The target is a DUF3892 domain-containing protein from Leuconostoc.

Target sequence: MTKYYIYKVHYTDNHDQFDEVEVFRTIDGQKFSIKTTTKIKRDAMIEKMMAGVIFETIHQKFGSTKWYRGKEIIIDDDSYIKTESSVKKSDNLGRLPEY

Starting nanobody, numbered sequentially rather than by an antibody scheme: QVQLQESGGGLVQAGGSLRLSCAASERLPSAHFLGWFRQGPGKEREFAAAINKKTGIQYYADSVKGRFTISRDNDKNTVYLQMNSLKPDDTAVYYCAAFTLRSRSRGNPNGRIAYWGQGTQVTVSS

Computed backbone of the complex, before any changes:
């Protein structure tokens, strides 16, 4: 099962949707390499999720070099992409560095 | 009991067209998407196309973009897949599905809801 960890996000100017994420790819399902990154556009991310790929956010703790797992990505009834259920009509990947 | 029934499969020459239909026996309120997956000989089942039940937004795998069109009849719980410009590589059993992309939480290992049809064979000859 392929899994990506999202560590950065690029939102559109009005911040209603993201258009791109930057991810680390897993090694052996539980390990990942911070030296191997790629960017995935929103539409490609949705297609990969349709194909069974799992996306999850990942964070660095303040003042630490350690990475901390966040939340798995869901798609709501209106096709907005989120880390948790909400009625707000926008994408929301939580607190991630933006670029 | 929810049943998804595919129809419209068959044998077609390369370059030809087929239209698949999938009828659901009842509304599927817990599923966000209706769509089509396919499994070729010796391959894993793969995504082909889906439509969001609420918004009508369509999604396609790269391998079928521009050739396949998904559509829905809201009044009859029916989804269609128009397949044009068929290639031998499109040969597969095509499954209708109703599903969600919600998280697989620790407390719910079956959190992704999926209802599957029985499949319909599409064979594209060269």
């Amino acid at each position: 099962m392929t899994k990506y960890y999202i560590y950065k996000v690029h939102y559109t100017d009005n911040h209603d949707q993201f258009d791109e994420v930057e991810v680390f790819r897993t090694i052996d399902g539980q390990k990942f390499s911070i030296k191997t990154t790629t960017k995935i556009k929103r539409d490609a991310m949705i297609e990969k999720m349709m194909a069974g790929v799992i996306f999850e956010t990942i964070h660095q703790k303040f003042g630490s070099t350690k990475w901390y797992r966040g939340k798995e990505i869901i798609i709501d009834d209106d096709s907005y992409i989120k880390t948790e259920s909400s009625v707000k009509k926008s994408d929301n990947l939580g607190r991630l560095p933006e670029y | 009991q929810v049943q998804l029934q595919e129809s419209g499969g068959g044998l077609v020459q390369a370059g030809g067209s087929l239209r698949l239909s999938c009828a659901a026996s009842e509304r599927l309120p817990s599923a966000h998407f209706l769509g089509w997956f396919r499994q070729g000989p010796g391959k894993e089942r793969e995504f082909a196309a889906a439509i969001n039940k609420k918004t009508g937004i369509q999604y396609y795998a790269d391998s079928v973009k521009g050739r396949f069109t998904i559509s829905r009849d809201n009044d009859k719980n029916t989804v269609y897949l128009q397949m044009n410009s068929l290639k031998p590589d499109d040969t597969a059993v095509y499954y209708c599905a109703a599903f969600t992309l919600r998280s697989r939480s620790r407390g719910n290992p079956n959190g992704r809801i999926a209802y599957w049809g029985q499949g319909t064979q599409v064979t594209v000859s060269s």

All structures and binding effects described here come from computation, not from measurement.

The first round makes the edit N52->Y in the binder's CDR2, and the variant underperforms in silico. The asparagine hydrogen-bonds to target S79. With tyrosine there is no reliable pose to inspect, though a large ring may simply be a poor fit where a short polar side chain sat.

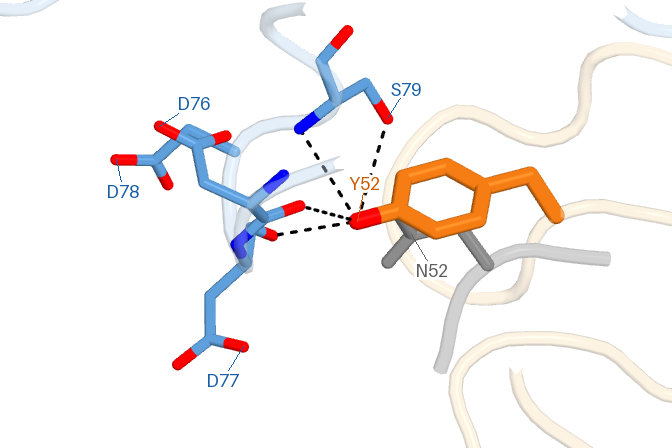
N52->Y near target D76, D77, D78 and S79, with the old side chain in gray, the new one in orange and target residues in blue. The close-ups each come from a single predicted structure, whose polar contacts are dashed; a bond that most other predictions lack is treated as absent in the text.

L101->F, in CDR3, is predicted to bind better and becomes the working design. Like the leucine, the phenylalanine rests against target M49, M50 and I75, and its backbone now hydrogen-bonds to the backbone of I75. It may seat the loop more snugly on this hydrophobic patch. Meanwhile, binder H32 loses a hydrogen bond to target D77 and gains contact with D76.

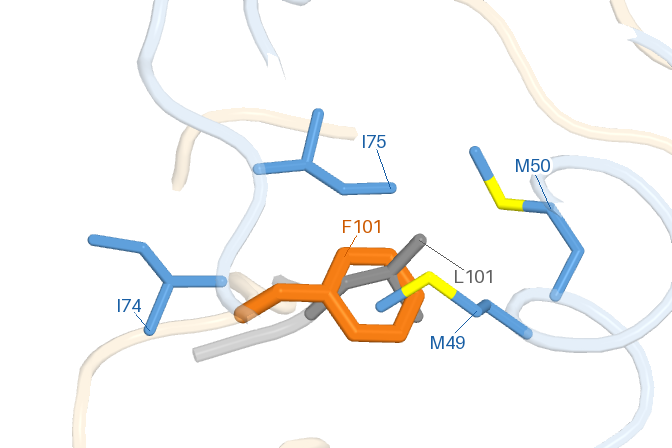
L101->F with target M49, M50, I74 and I75.

Next comes A50->M in CDR2, whose predicted effect is strongly negative. The binder's alanine lies against the target's M50, and the variant yields no trustworthy pose. There is probably too little room for a longer side chain.

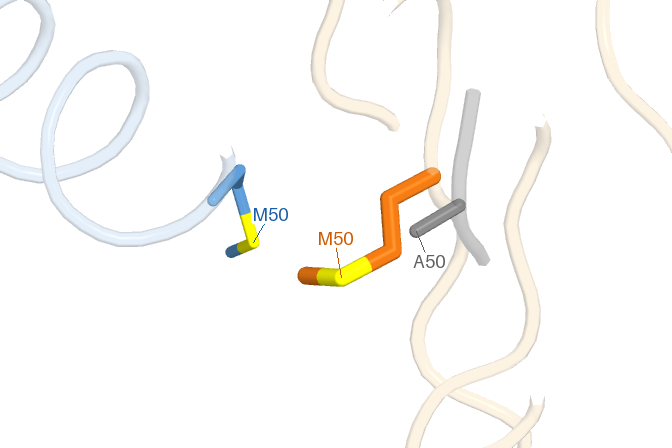
Binder A50->M beside the target's M50.

R104->H, in CDR3, makes no appreciable difference in silico, so arginine stays. Both residues lie against target E72, and the histidine adds a hydrogen bond through its backbone. Arginine's positive charge seems dispensable, even next to a glutamate.

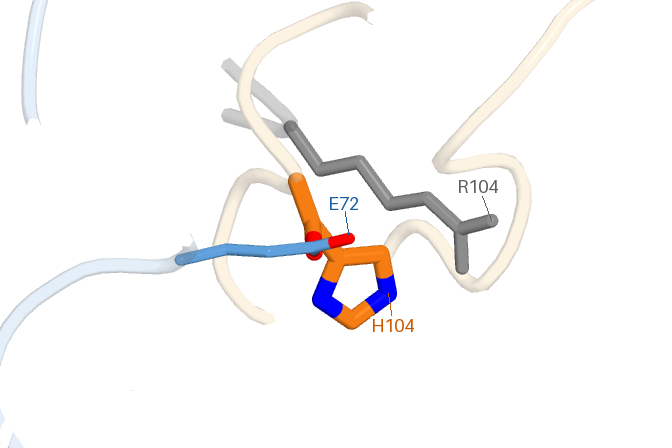
R104->H beside target E72.

Nearby in CDR3, R102->M is computed to be favorable and joins the working design. The arginine only grazes target I74, whereas the methionine settles against it. A flexible, uncharged side chain is plausibly the better partner for an isoleucine.

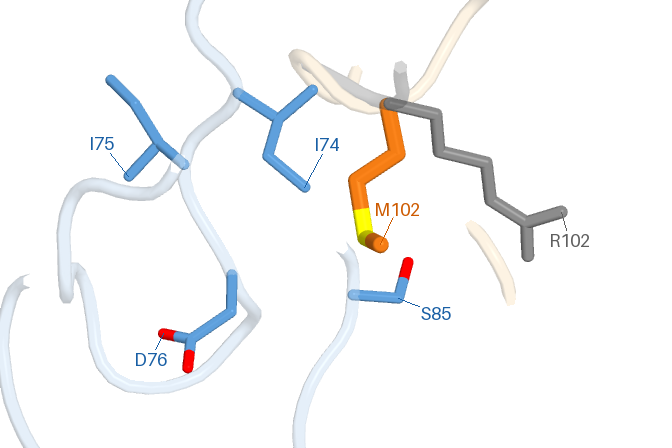
R102->M with target I74, I75, D76 and S85.

With F33->Y in CDR1, the binder is predicted to bind worse. Phenylalanine touches both M50 and I75 on the target, but tyrosine keeps only M50. The added hydroxyl may sit poorly among these nonpolar side chains.

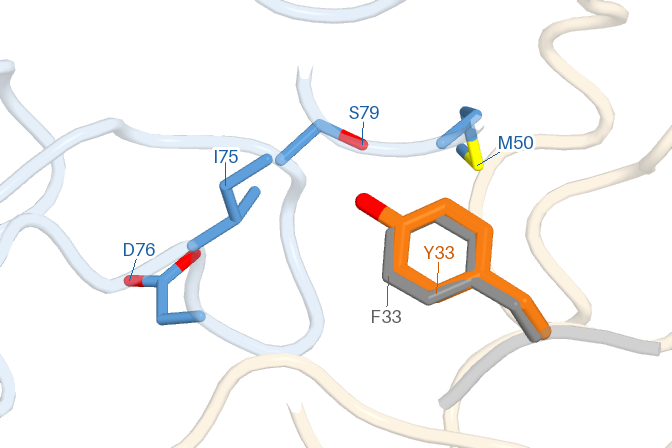
F33->Y with target M50, I75, D76 and S79.

F99->I, in CDR3, underperforms in silico. Either residue contacts target M50, though a branched side chain may cover it less well than a flat ring. Binder M102 also loses its contact with target I74, and a new salt bridge from binder R104 to target E72 evidently does not compensate.

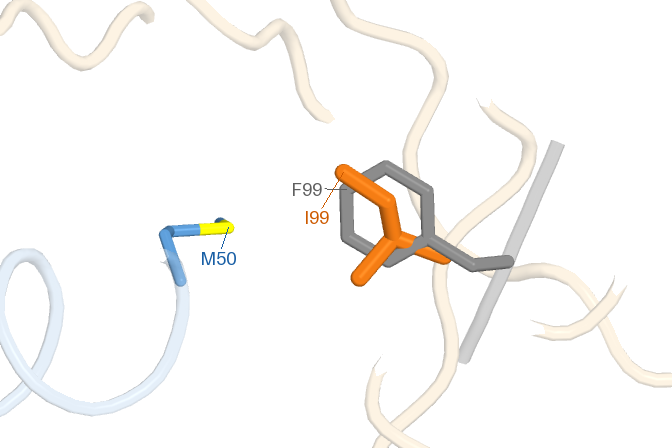
F99->I beside target M50.

The CDR3 edit P109->D is computed to be neutral and is not kept. Neither residue makes lasting contact with the target, which may be why the swap matters so little. Binder framework residues F47 and D62 pick up contacts with target E47, to no clear benefit.

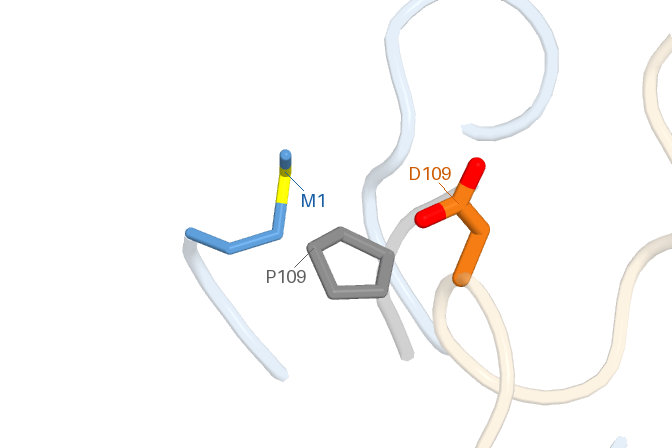
P109->D near target M1.

Y59->G, in CDR2, outperforms the working design in silico and replaces it. The tyrosine lies against target I46 and M50 and hydrogen-bonds to S79, while glycine only brushes E47 and M50. But the pose shifts. Binder T55 now touches and hydrogen-bonds to target S79, and binder A31 meets target D77, as binder H32 and N52 give up contacts around D76 and D77. Despite its own contacts, the ring may have been keeping the nanobody from a better overall fit.

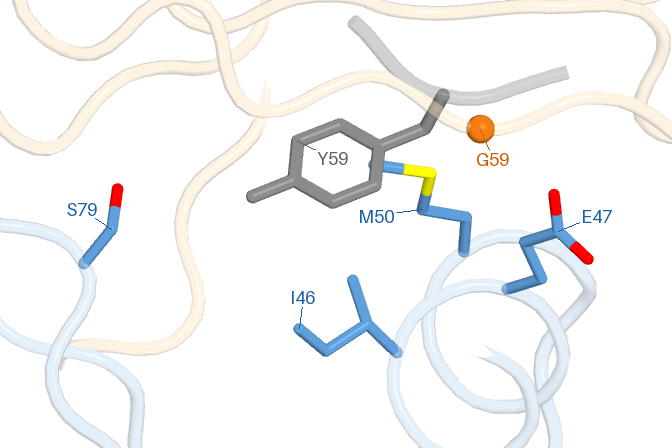
Y59->G with target I46, E47, M50 and S79.

F101->I leaves predicted binding about the same, and phenylalanine is retained. Isoleucine preserves the contacts with target M49, M50 and I75 and the backbone hydrogen bond to I75, while other contacts reshuffle. An aromatic ring is apparently not essential here.

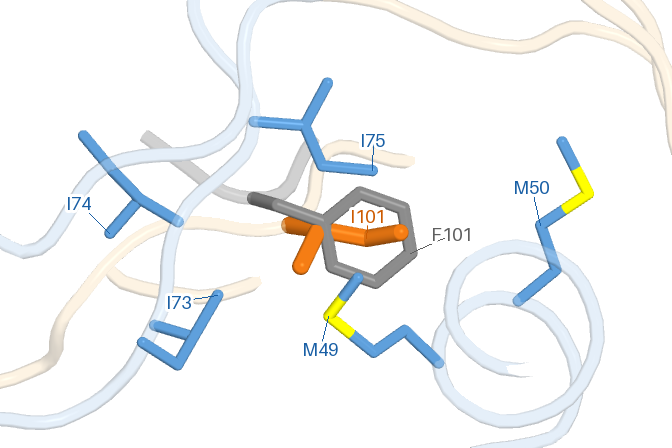
F101->I with target M49, M50, I73, I74 and I75.

In CDR2, T55->H is computed to be unfavorable. Histidine still lies against target D78 and S79, but it trades threonine's hydrogen bond to S79 for one to the backbone of D78. The small hydroxyl-bearing side chain seems better matched to this polar spot.

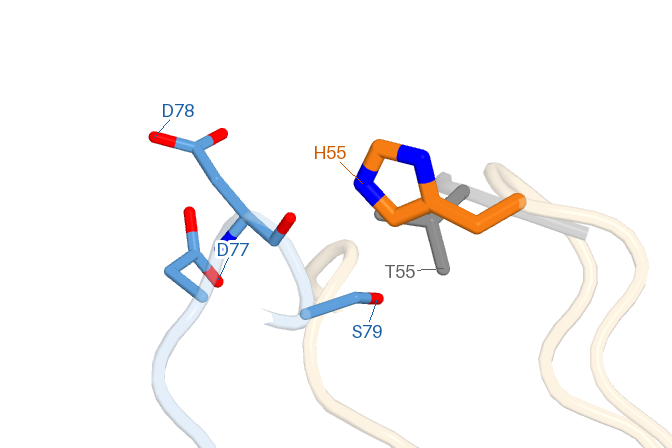
T55->H with target D77, D78 and S79.

F99->Y is predicted to bind far worse. The ring stays on target M50 and even gains a hydrogen bond to its backbone. However, binder A31 loses target D77, and binder T55 loses both its contact with D78 and its bond to S79, which binder N52 takes over. Accommodating the hydroxyl may pull the binder out of position. With isoleucine also unfavorable, this site appears to prefer a plain nonpolar ring.

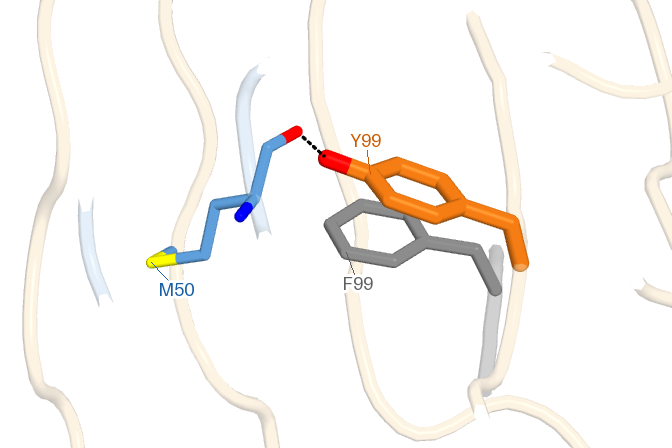
F99->Y beside target M50.

For H32->Y in CDR1, the predicted effect is negligible, and histidine remains. In the current pose, neither side chain holds a steady contact with the target, so there is probably little to gain or lose.

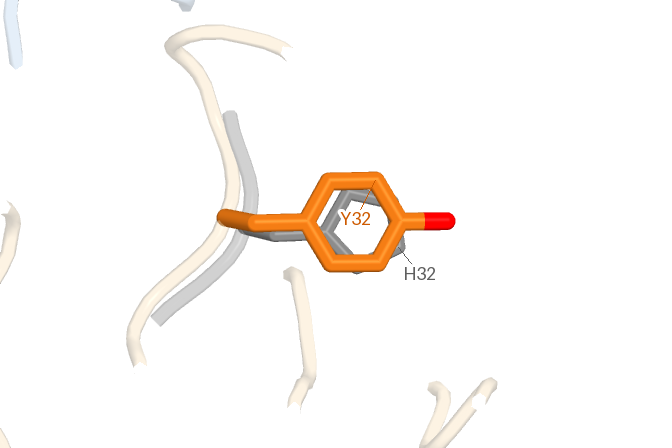
H32->Y, with no target residue close enough to draw.

G107->Y, in CDR3, underperforms by a wide margin in silico. Glycine skims target M1, I54 and E72, and tyrosine finds no lasting contact. Binder A31 and T55 lose the same interactions as with F99->Y, while binder H32 and N52 engage target D77 and S79. The loop may need glycine's small size or backbone freedom.

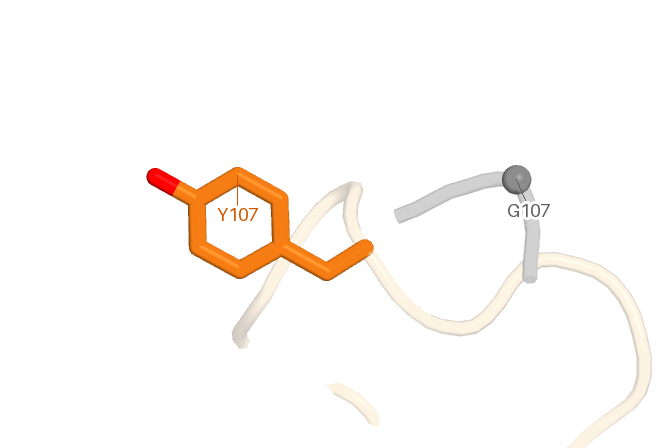
G107->Y, with the old binder overlaid on the new pose and no target residue near enough to show.

The predicted effect of R112->F, also in CDR3, is sharply negative. The arginine makes only glancing contact with target M49, and the variant has no dependable pose. So slight a contact does not explain the result, although the arginine might help shape the loop.

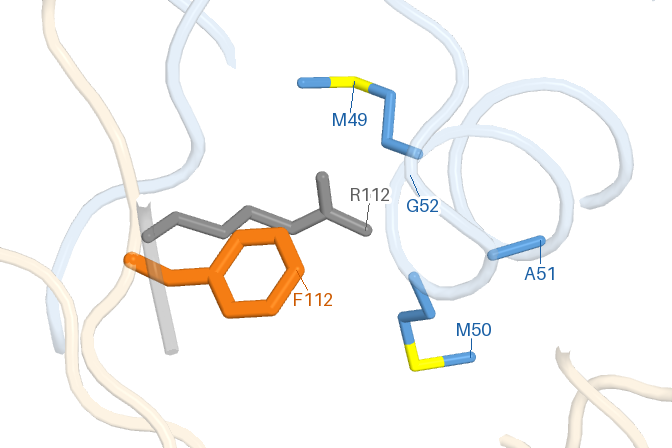
R112->F with target M49, M50, A51 and G52.

A31->L, in CDR1, is computed to be highly unfavorable. Alanine sits against target D77, but leucine makes no stable contact, and binder H32 meets D77 instead. Binder T55, Y60 and F99 also lose contacts with target S79, E47 and M50, respectively. A bulky hydrophobic group beside the aspartate may disturb the fit across the interface.

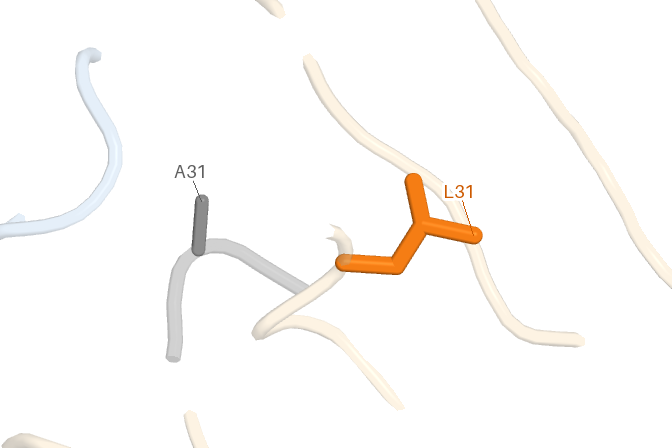
A31->L, with the old binder overlaid on the new pose and no target residue within drawing range.

The reversion F101->L is predicted to bind worse. Leucine keeps the contacts with target M49, M50 and I75, and even the backbone bond to I75, so that bond alone cannot explain phenylalanine's advantage. The losses lie further along CDR3, where binder R104 no longer hydrogen-bonds to target T83, nor binder S105 and R106 to target E72, each losing one such bond. Since isoleucine is tolerated, side-chain shape and its influence on the loop may matter more than size.

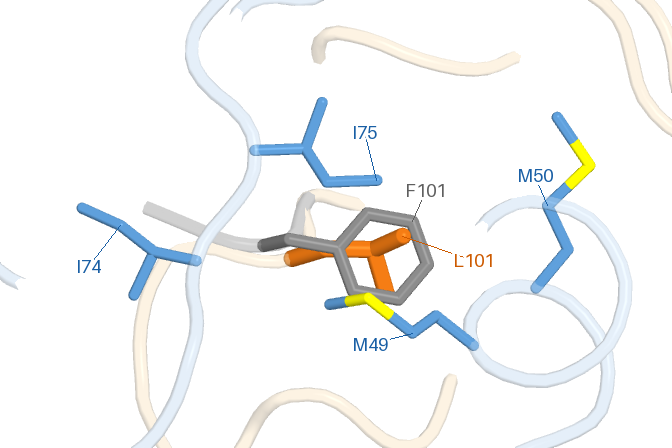
F101->L with target M49, M50, I74 and I75.

P109->W underperforms severely in silico. By now the proline rests against target G52, and tryptophan leaves no credible pose. Aspartate was tolerated before the pose shifted, so the trouble may be tryptophan's bulk rather than the loss of proline.

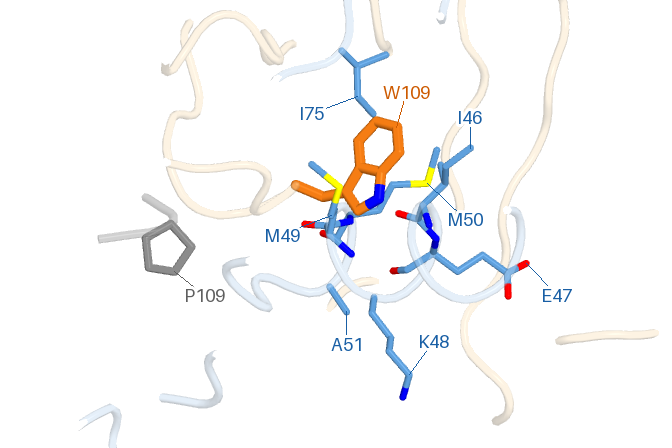
P109->W overlaid on the earlier design's pose, near target I46 through A51 and I75.

The best design overall carries L101->F, R102->M and Y59->G. It is predicted to bind far better than the starting nanobody, with moderate confidence in the modelled interface.

Final sequence: QVQLQESGGGLVQAGGSLRLSCAASERLPSAHFLGWFRQGPGKEREFAAAINKKTGIQGYADSVKGRFTISRDNDKNTVYLQMNSLKPDDTAVYYCAAFTFMSRSRGNPNGRIAYWGQGTQVTVSS

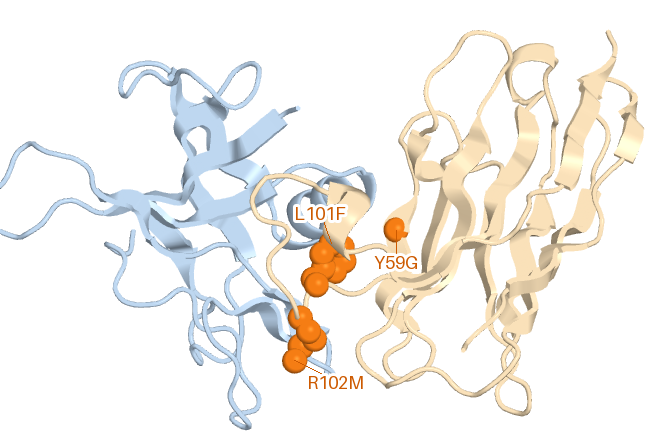
The whole final complex, with the target in pale blue, the binder in pale orange and the side chains that differ from the start as orange spheres.

The predictions favor a binder that covers the target's hydrophobic patch around M50 with nonpolar side chains. Binder F33, F47, F99 and F101 all meet that methionine. Phenylalanine is preferred to tyrosine at 33 and 99, and to isoleucine at 99. Position 101, which also reaches target M49 and I75, does best with phenylalanine or isoleucine. At 102, methionine is favored over arginine, though in the final pose it lies against target D76 rather than I74.

Around that patch, the modelled interface is largely polar. Binder T55 hydrogen-bonds to target S79, binder K54 and K65 form salt bridges with target D78 and E47, and binder S105 and R106 hydrogen-bond to target E72. Of these positions only 55 was varied, and it prefers threonine to histidine.

Above all, the predictions argue against added bulk. They favor keeping binder positions 31, 50, 52, 59, 107 and 109 compact, and retaining R112 over phenylalanine. An extra hydrogen bond or salt bridge is no guarantee of better predicted binding when contacts elsewhere are lost.